The target is an LPP20 family lipoprotein.

Target sequence: MKKISIVAATCLFLGACSSHESKPIMLESTDSVPNWVLNPNVDNALAAASCVPWSGNLSIDKAQSLAMARAEIAQQINLKVSVLDKMYQRKLEADDRQNIGGTFEQVSKQISQQTLVNTKASKVEFAKIDGKKQLCTLVTLSENKSDLLFEQLVGKSGANIDPTSKAALYEEFRAQKASKELEVELKKLNSQG

Starting minibinder sequence: GGISITTIITIITTAIDMTPRYLETRRSLRRVMRRKGMSRRERRRVLRRRRRQLLGALALLIQ

A model of the two together, with the target as the first chain:
Amino acid sequence: MKKISIVAATCLFLGACSSHESKPIMLESTDSVPNWVLNPNVDNALAAASCVPWSGNLSIDKAQSLAMARAEIAQQINLKVSVLDKMYQRKLEADDRQNIGGTFEQVSKQISQQTLVNTKASKVEFAKIDGKKQLCTLVTLSENKSDLLFEQLVGKSGANIDPTSKAALYEEFRAQKASKELEVELKKLNSQG
Amino acid sequence: GGISITTIITIITTAIDMTPRYLETRRSLRRVMRRKGMSRRERRRVLRRRRRQLLGALALLIQ
Repeated sequence: MKKISIVAATCLFLGACSSHESKPIMLESTDSVPNWVLNPNVDNALAAASCVPWSGNLSIDKAQSLAMARAEIAQQINLKVSVLDKMYQRKLEADDRQNIGGTFEQVSKQISQQTLVNTKASKVEFAKIDGKKQLCTLVTLSENKSDLLFEQLVGKSGANIDPTSKAALYEEFRAQKASKELEVELKKLNSQG
Repeated sequence: GGISITTIITIITTAIDMTPRYLETRRSLRRVMRRKGMSRRERRRVLRRRRRQLLGALALLIQ
């Protein structure tokens, strides 16, 4: 009785794998992965998504998934801060002044915890990834929160920035664009790491 | 500077706890992306984004 059912299930399993490779059927029947897990894009916001295997404990799994997604947001901010430091250093060199370097980077380390507070868990969903249940989260940092972060960076840095240079730095920091420049910098980080 | 031994232990313990879950999810995502017919370039982009998540999480812990 149960052996007949086991044999039937085994034959179906073997037939799906061995004969003529009906890949579209296997591909669509085994997985349920939200698109925002693969491409976490949100208009006018930084976004990151992360999944962890389901352990049965929502509090632990959600906390770990959120921590991973927020860490990626922090890396995206560090990239923006690195660009700001390069632009500021170039401005000082053009004015024949010497910069210590890392002006905004040092302040950014002090406010990384504020970055965690300013990010939102906008989506929390289960997914089926390679036949396994996972808990996934999407975290966003809105443009308004990014603006506040820039003002904190400039205000706490002590840098004496003329209005024209501040406007240029602000435009670079505020740009949460899927621009060619940002994608190029992200590709550099991916290639290096 | 001196990093306390308690801080070092905390970093190592957190890395040990997060690394197996990261690796399992990475392998699962790689298989799903292959089945969906995604190019190798697209798959590497997604997987490198996840590697940065782990490195970023460790960086936040040592602040």

All structures and binding outcomes here are computed predictions, not measurements.

## Design 1: D17N

True or false: with D17N, the binder is no longer predicted to bind as well as its parent, the starting design.

False; it is predicted to bind better. In the binder's first helix, D17 hydrogen-bonds to target Q64, whereas N17 has no steady partner. Elsewhere, binder R52 gains a hydrogen bond to target Q75. Removing a negative charge near a patch that includes target D61 may help, though the contacts do not establish this. This design becomes the parent.

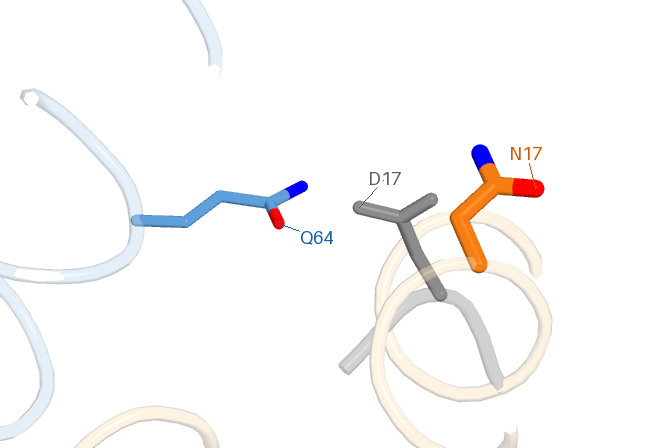
D17N beside target Q64, with the old side chain in gray, the new one in orange and the target in blue. Only one of the repeated predictions is pictured each time, with dashes for its possible hydrogen bonds; the text goes by what most predictions agree on, which may be fewer bonds.

## Design 2: Q53M

Would Q53M tighten or loosen the grip on the target?

Loosen it greatly, by prediction. From the binder's second helix, Q53 hydrogen-bonds to the target's A49 backbone and to E72, while resting against M68 and E72. With methionine, the binder cannot be placed reliably. Methionine is similar in size but lacks the amide, suggesting that this site needs hydrogen bonding as well as bulk. Q53 stays.

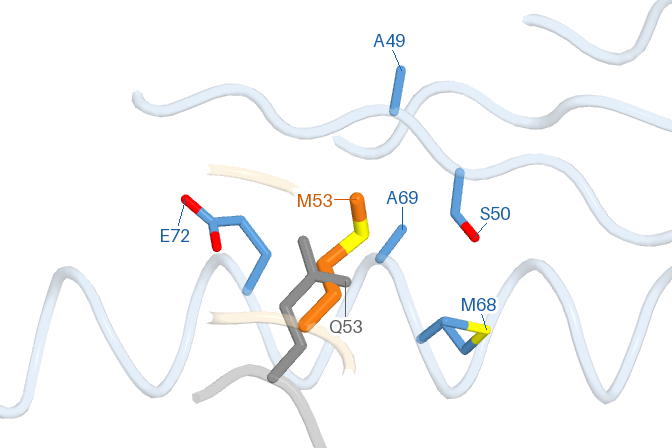
Q53M with target A49, S50, M68, A69 and E72.

## Design 3: T25K and R50K

What happens to affinity when T25K and R50K are introduced into the binder?

Predicted affinity falls sharply. In the parent, T25 fits against target C51 and Q134 and hydrogen-bonds to the latter, while R50 hydrogen-bonds to the target's C51 backbone. The variant has no dependable binding arrangement. A long lysine may crowd the threonine's site, but the two mutations cannot be separated here. Neither is kept.

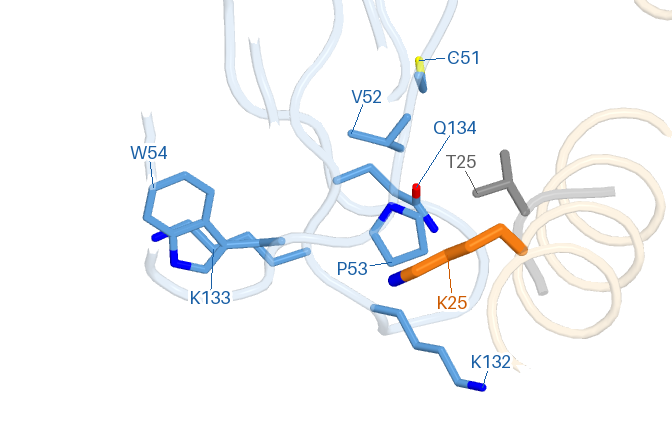
T25K laid onto the parent's pose, with target residues including C51, P53 and Q134.

## Design 4: R21T

True or false: R21T would cost the binder some of its predicted binding.

True, and the predicted loss is large. Binder R21 lies along target V52 and P53, forms a salt bridge with D61, and hydrogen-bonds to Q64 and the P53 backbone. Threonine has neither the reach nor the charge for this, which probably explains why no convincing complex emerges. R21 stays.

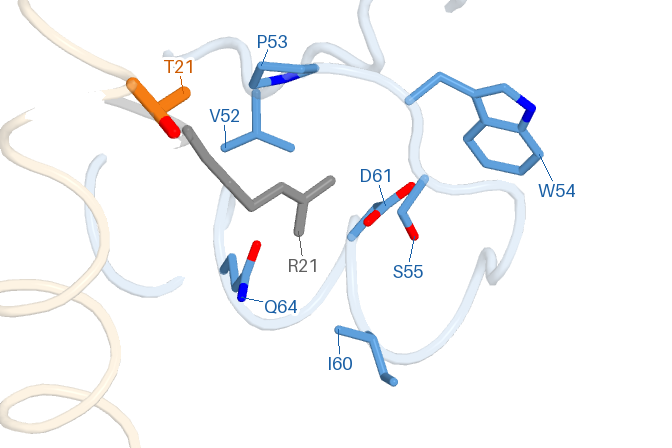
R21T with target residues including V52, P53, D61 and Q64.

## Design 5: M38V and L60E

Would M38V with L60E strengthen how the binder grips the target?

No, the modelled grip weakens. In the binder's loop, M38 grazes target L38, and valine gives up that touch. In the second helix, L60E trades nonpolar contact with target A71 for a hydrogen bond to target Q113. Binder K36 also leaves target L38, and binder R52 loses its bond to target Q75. Glutamate may suit the surface around A71 poorly, but either mutation could contribute. The parent stands.

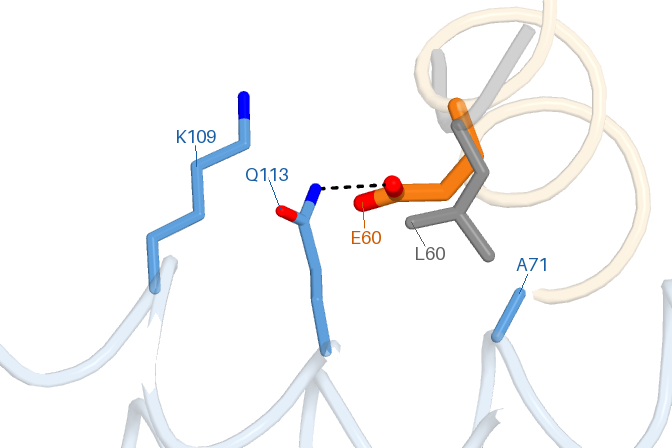
L60E with target A71, K109 and Q113.

## Design 6: M38V and I62A

True or false: with M38V and I62A, the binder is no longer expected to bind as well as the parent.

True, it is expected to bind less well. Neither isoleucine nor alanine at binder position 62 holds a target contact, and V38 again loses the light touch on target L38. Binder K36 and R49 slip from target L38 and P40, respectively, and binder Q53 loses its hydrogen bond to target E72. These indirect losses may explain the decline without showing which mutation causes it. The pair is dropped.

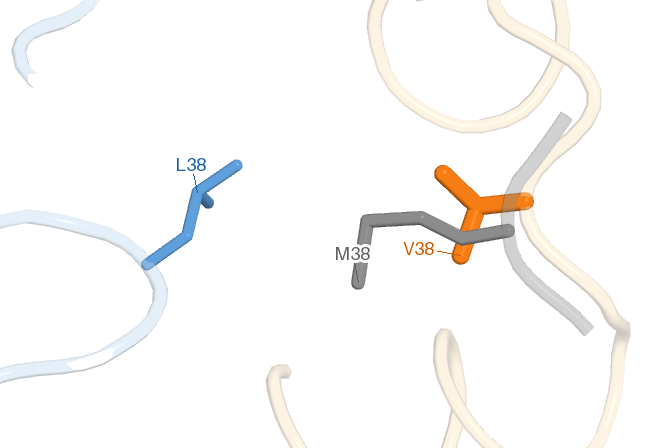
Binder M38V with target L38.

## Design 7: R21H and G56K

Would R21H with G56K tighten or loosen the grip?

The prediction is a much looser grip. No trustworthy complex remains to inspect. Histidine, shorter than arginine and mostly neutral, is unlikely to preserve the salt bridge to target D61. Binder G56 sits just at the surface of target A71 and Q75, where lysine might not fit. Design 4 suggests that losing R21 could be enough, so the effect of G56K is unknown. Neither is kept.

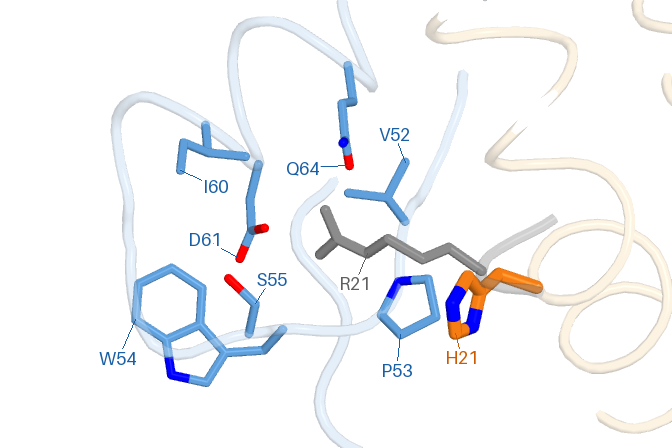
R21H with target residues including V52, P53, D61 and Q64.

## Design 8: L47Q

What happens to affinity when L47Q enters the binder?

Computed affinity drops steeply. L47, in the second helix, has no lasting target contact, yet the variant's placement becomes uncertain. The contacts do not explain this result. L47 stays.

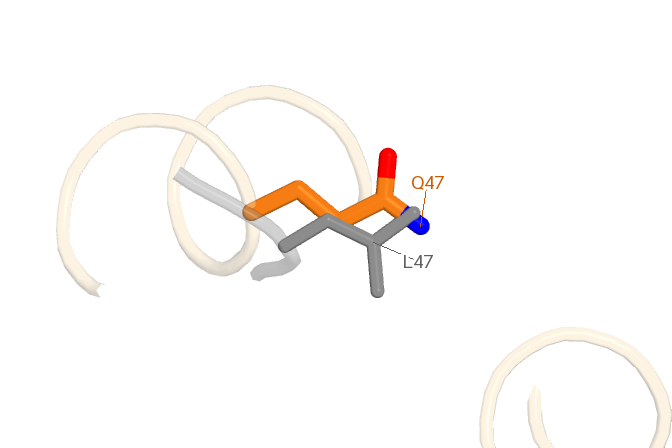
L47Q laid onto the parent's pose, with no target residue close enough to draw.

## Design 9: R49M and L60I

True or false: R49M with L60I would cost the binder some predicted binding.

True, some is predicted to be lost. Binder R49 hydrogen-bonds to the target's L38 backbone, leans on P40 and E72, and pairs with the charge of E72. Methionine only brushes target L38 and E72, and binder K36 also loses contact with L38. Since I60 still meets target A71, the missing arginine is the likelier cause, although it is not tested alone. The parent is unchanged.

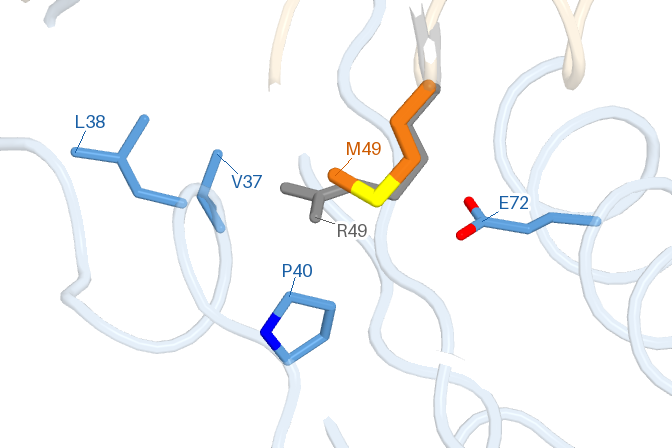
R49M with target V37, L38, P40 and E72.

## Design 10: R35E and R50Y

Would R35E with R50Y strengthen the binder's hold?

No, predicted binding stays roughly where it was. R35E gives up salt bridges to target D31 and D130 and only skims target P24 and L27. Binder Y50 keeps the hydrogen bond to the target's C51 backbone and adds contact with M68. Binder R49 and Q53 gain hydrogen bonds to the target's V37 backbone and S50, respectively, while R52 loses its bond to target Q75. Gains and losses may cancel. Neither mutation is carried forward.

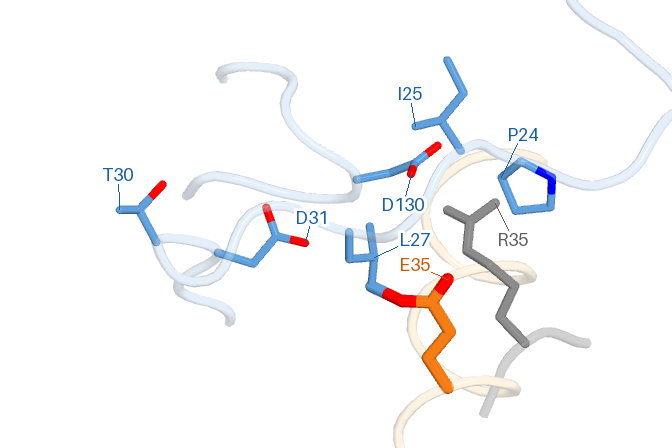
R35E with target residues including P24, L27, D31 and D130.

## Design 11: M38V and R50Q

True or false: with M38V and R50Q, the binder no longer matches the parent's predicted binding.

False in the sense of falling behind; it is now predicted to bind better. Q50 gives up the bond to the target's C51 backbone and lightly touches M68, while V38 has no steady partner. Binder R21 settles against target Q64, and binder R49 gains a hydrogen bond to the target's V37 backbone but loses its salt bridge with E72. Binder K36 loses target L38, R52 loses its bond to target Q75, and R48 approaches the like-charged target K187.

This mixed exchange offers no clear explanation. M38V appeared earlier in two poorer designs, which hints at R50Q as the helpful mutation without isolating it. Both pass into the new parent.

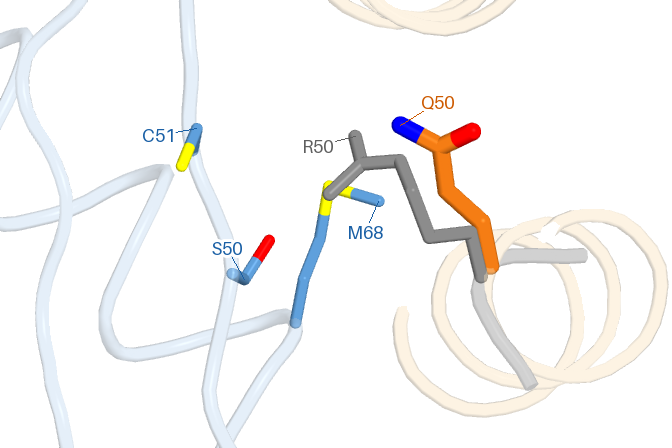
R50Q with target S50, C51 and M68.

## Design 12: L47Q

In this new parent, would L47Q tighten or loosen the grip?

Loosen it severely, according to the prediction. Neither side chain holds a target contact, but the binder shifts. Its M18, S28 and L29 meet target V52, D130 and L38, respectively, while R21 and E24 lose their packing against target Q64 and P53. Why position 47 should move the binder is unclear from these contacts. The mutation is dropped.

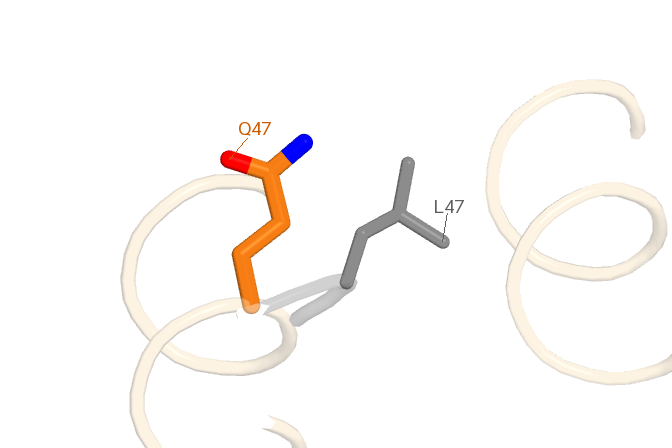
L47Q, with no target residue near enough to show.

## Design 13: L54F

What happens to affinity when L54F is introduced?

Predicted affinity rises. Both leucine and phenylalanine at this second-helix position make only glancing contact with target M68. Binder M18 loses its contact with M68, and binder R48 no longer sits close to target K187. Less charge repulsion or better packing within the binder might contribute, but no new contact accounts for the gain. L54F joins the parent.

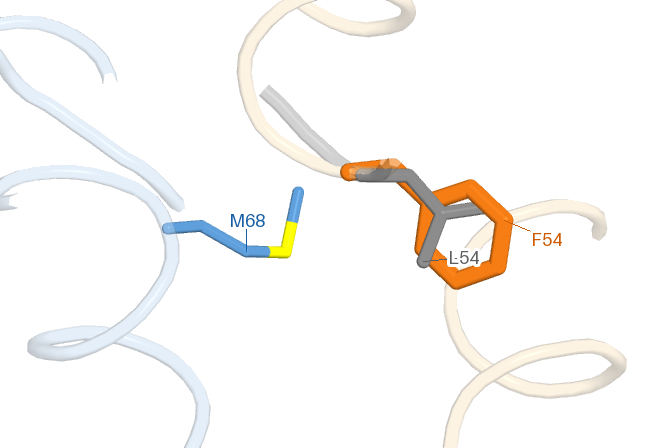
L54F with target M68.

## Design 14: V32A

True or false: V32A would cost the binder some of its modelled binding.

False; modelled binding is about the same. In the first helix, V32 nestles against target D31, I129 and D130. Alanine keeps faint contact with these and with target V33, while binder R21 loses its packing against target V52. Valine's extra bulk appears dispensable, but with no gain the parent keeps it.

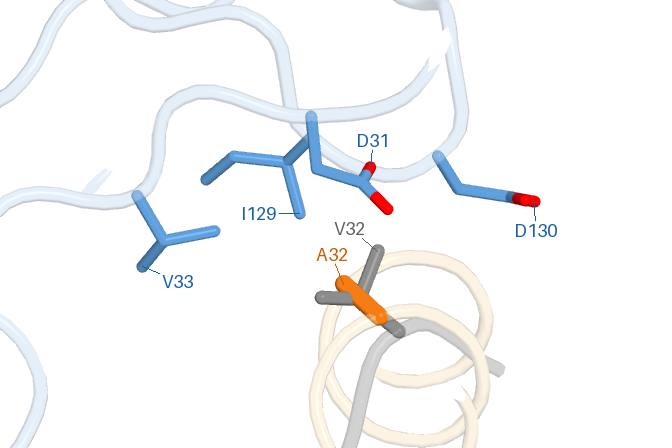
V32A with target D31, V33, I129 and D130.

## Design 15: L47Q

Would L47Q strengthen the grip of the parent that carries F54?

No, the computed grip stays about level. Q47 still has no steady target contact, and binder L29 gains contact with target L38. This parent differs from that of design 12 only by L54F, so phenylalanine may steady the fold or its placement enough to tolerate glutamine. A mutation's cost can depend on its background. L47 is retained.

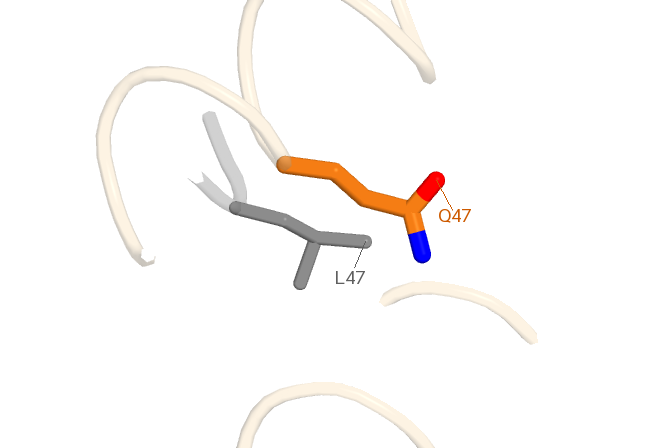
L47Q, with no target residue within drawing range.

## Design 16: I62A

True or false: with I62A alone, the binder is no longer predicted to bind as well as the parent.

False; it is predicted to bind about as well. Neither side chain, near the end of the second helix, engages the target steadily. This points toward M38V as the liability in design 6, though the parent has since changed. I62A is not adopted.

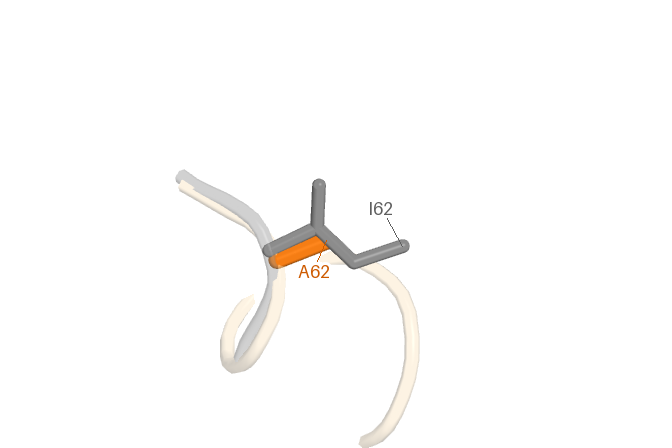
I62A, with no target residue close enough to draw.

## Design 17: E24Q and F54L

Would E24Q with F54L tighten or loosen the grip?

It is expected to loosen. Binder Q24 still rests against target P53 and touches K132, but the neutral amide cannot keep glutamate's salt bridge to that lysine. L54 grazes target M68, and binder M18 regains its contact there. Because F54L reverses an earlier gain, the salt bridge's share of the loss is unknown. Both mutations are discarded.

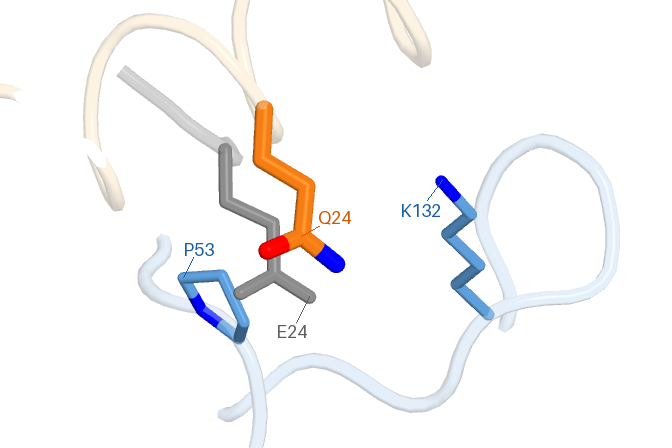
E24Q with target P53 and K132.

## Design 18: R31E

What happens to affinity when R31E is introduced into the binder?

Predicted affinity holds steady. Glutamate stays against target D130 but loses arginine's salt bridge to it. That pairing may be worth little, as is common for salt bridges exposed to water. The parent keeps R31.

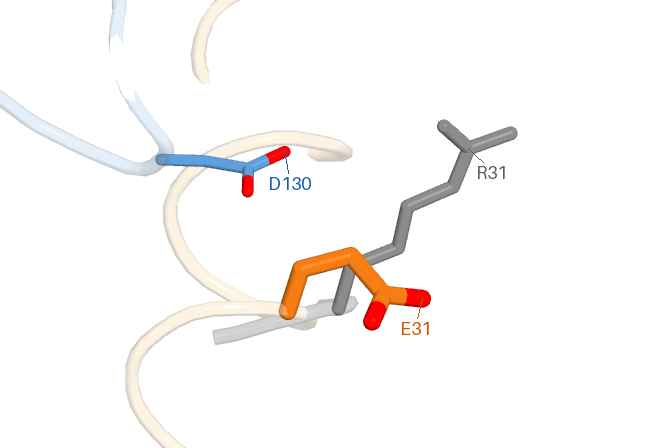
R31E with target D130.

## What the target wants

The best design overall is design 13, which carries D17N, M38V, R50Q and L54F and is predicted to bind far better than the start.

Final sequence: GGISITTIITIITTAINMTPRYLETRRSLRRVMRRKGVSRRERRRVLRRQRRQFLGALALLIQ

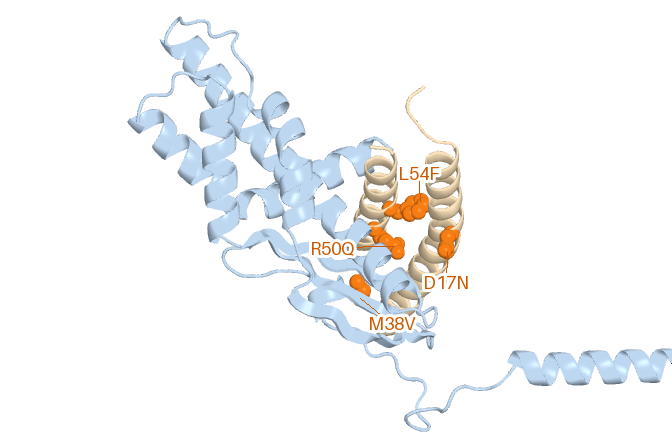
The final complex, with the target in pale blue, the binder in pale orange and the side chains that differ from the start as orange spheres.

The predictions most clearly favor arginine at binder position 21, reaching target D61, Q64 and the P53 backbone, and glutamine at 53, hydrogen-bonding to target S50, E72 and the A49 backbone. On the weaker evidence of paired mutations, they favor a compact threonine at 25 against target C51 and Q134, arginine at 49 for the target's V37 and L38 backbone, a nonpolar side chain at 60 near target A71, and perhaps glutamate at 24 opposite target K132.

Around this core, they prefer neutral asparagine at binder position 17, phenylalanine at 54, and glutamine at 50 together with valine at 38. Positions 31, 32 and 62 tolerate the mutations tried. The predictions argue against shortening R21, removing the amide at 53 and, less certainly, placing charges at 25, 56 or 60. Leucine remains the safer choice at 47, where glutamine is tolerated only once F54 is present.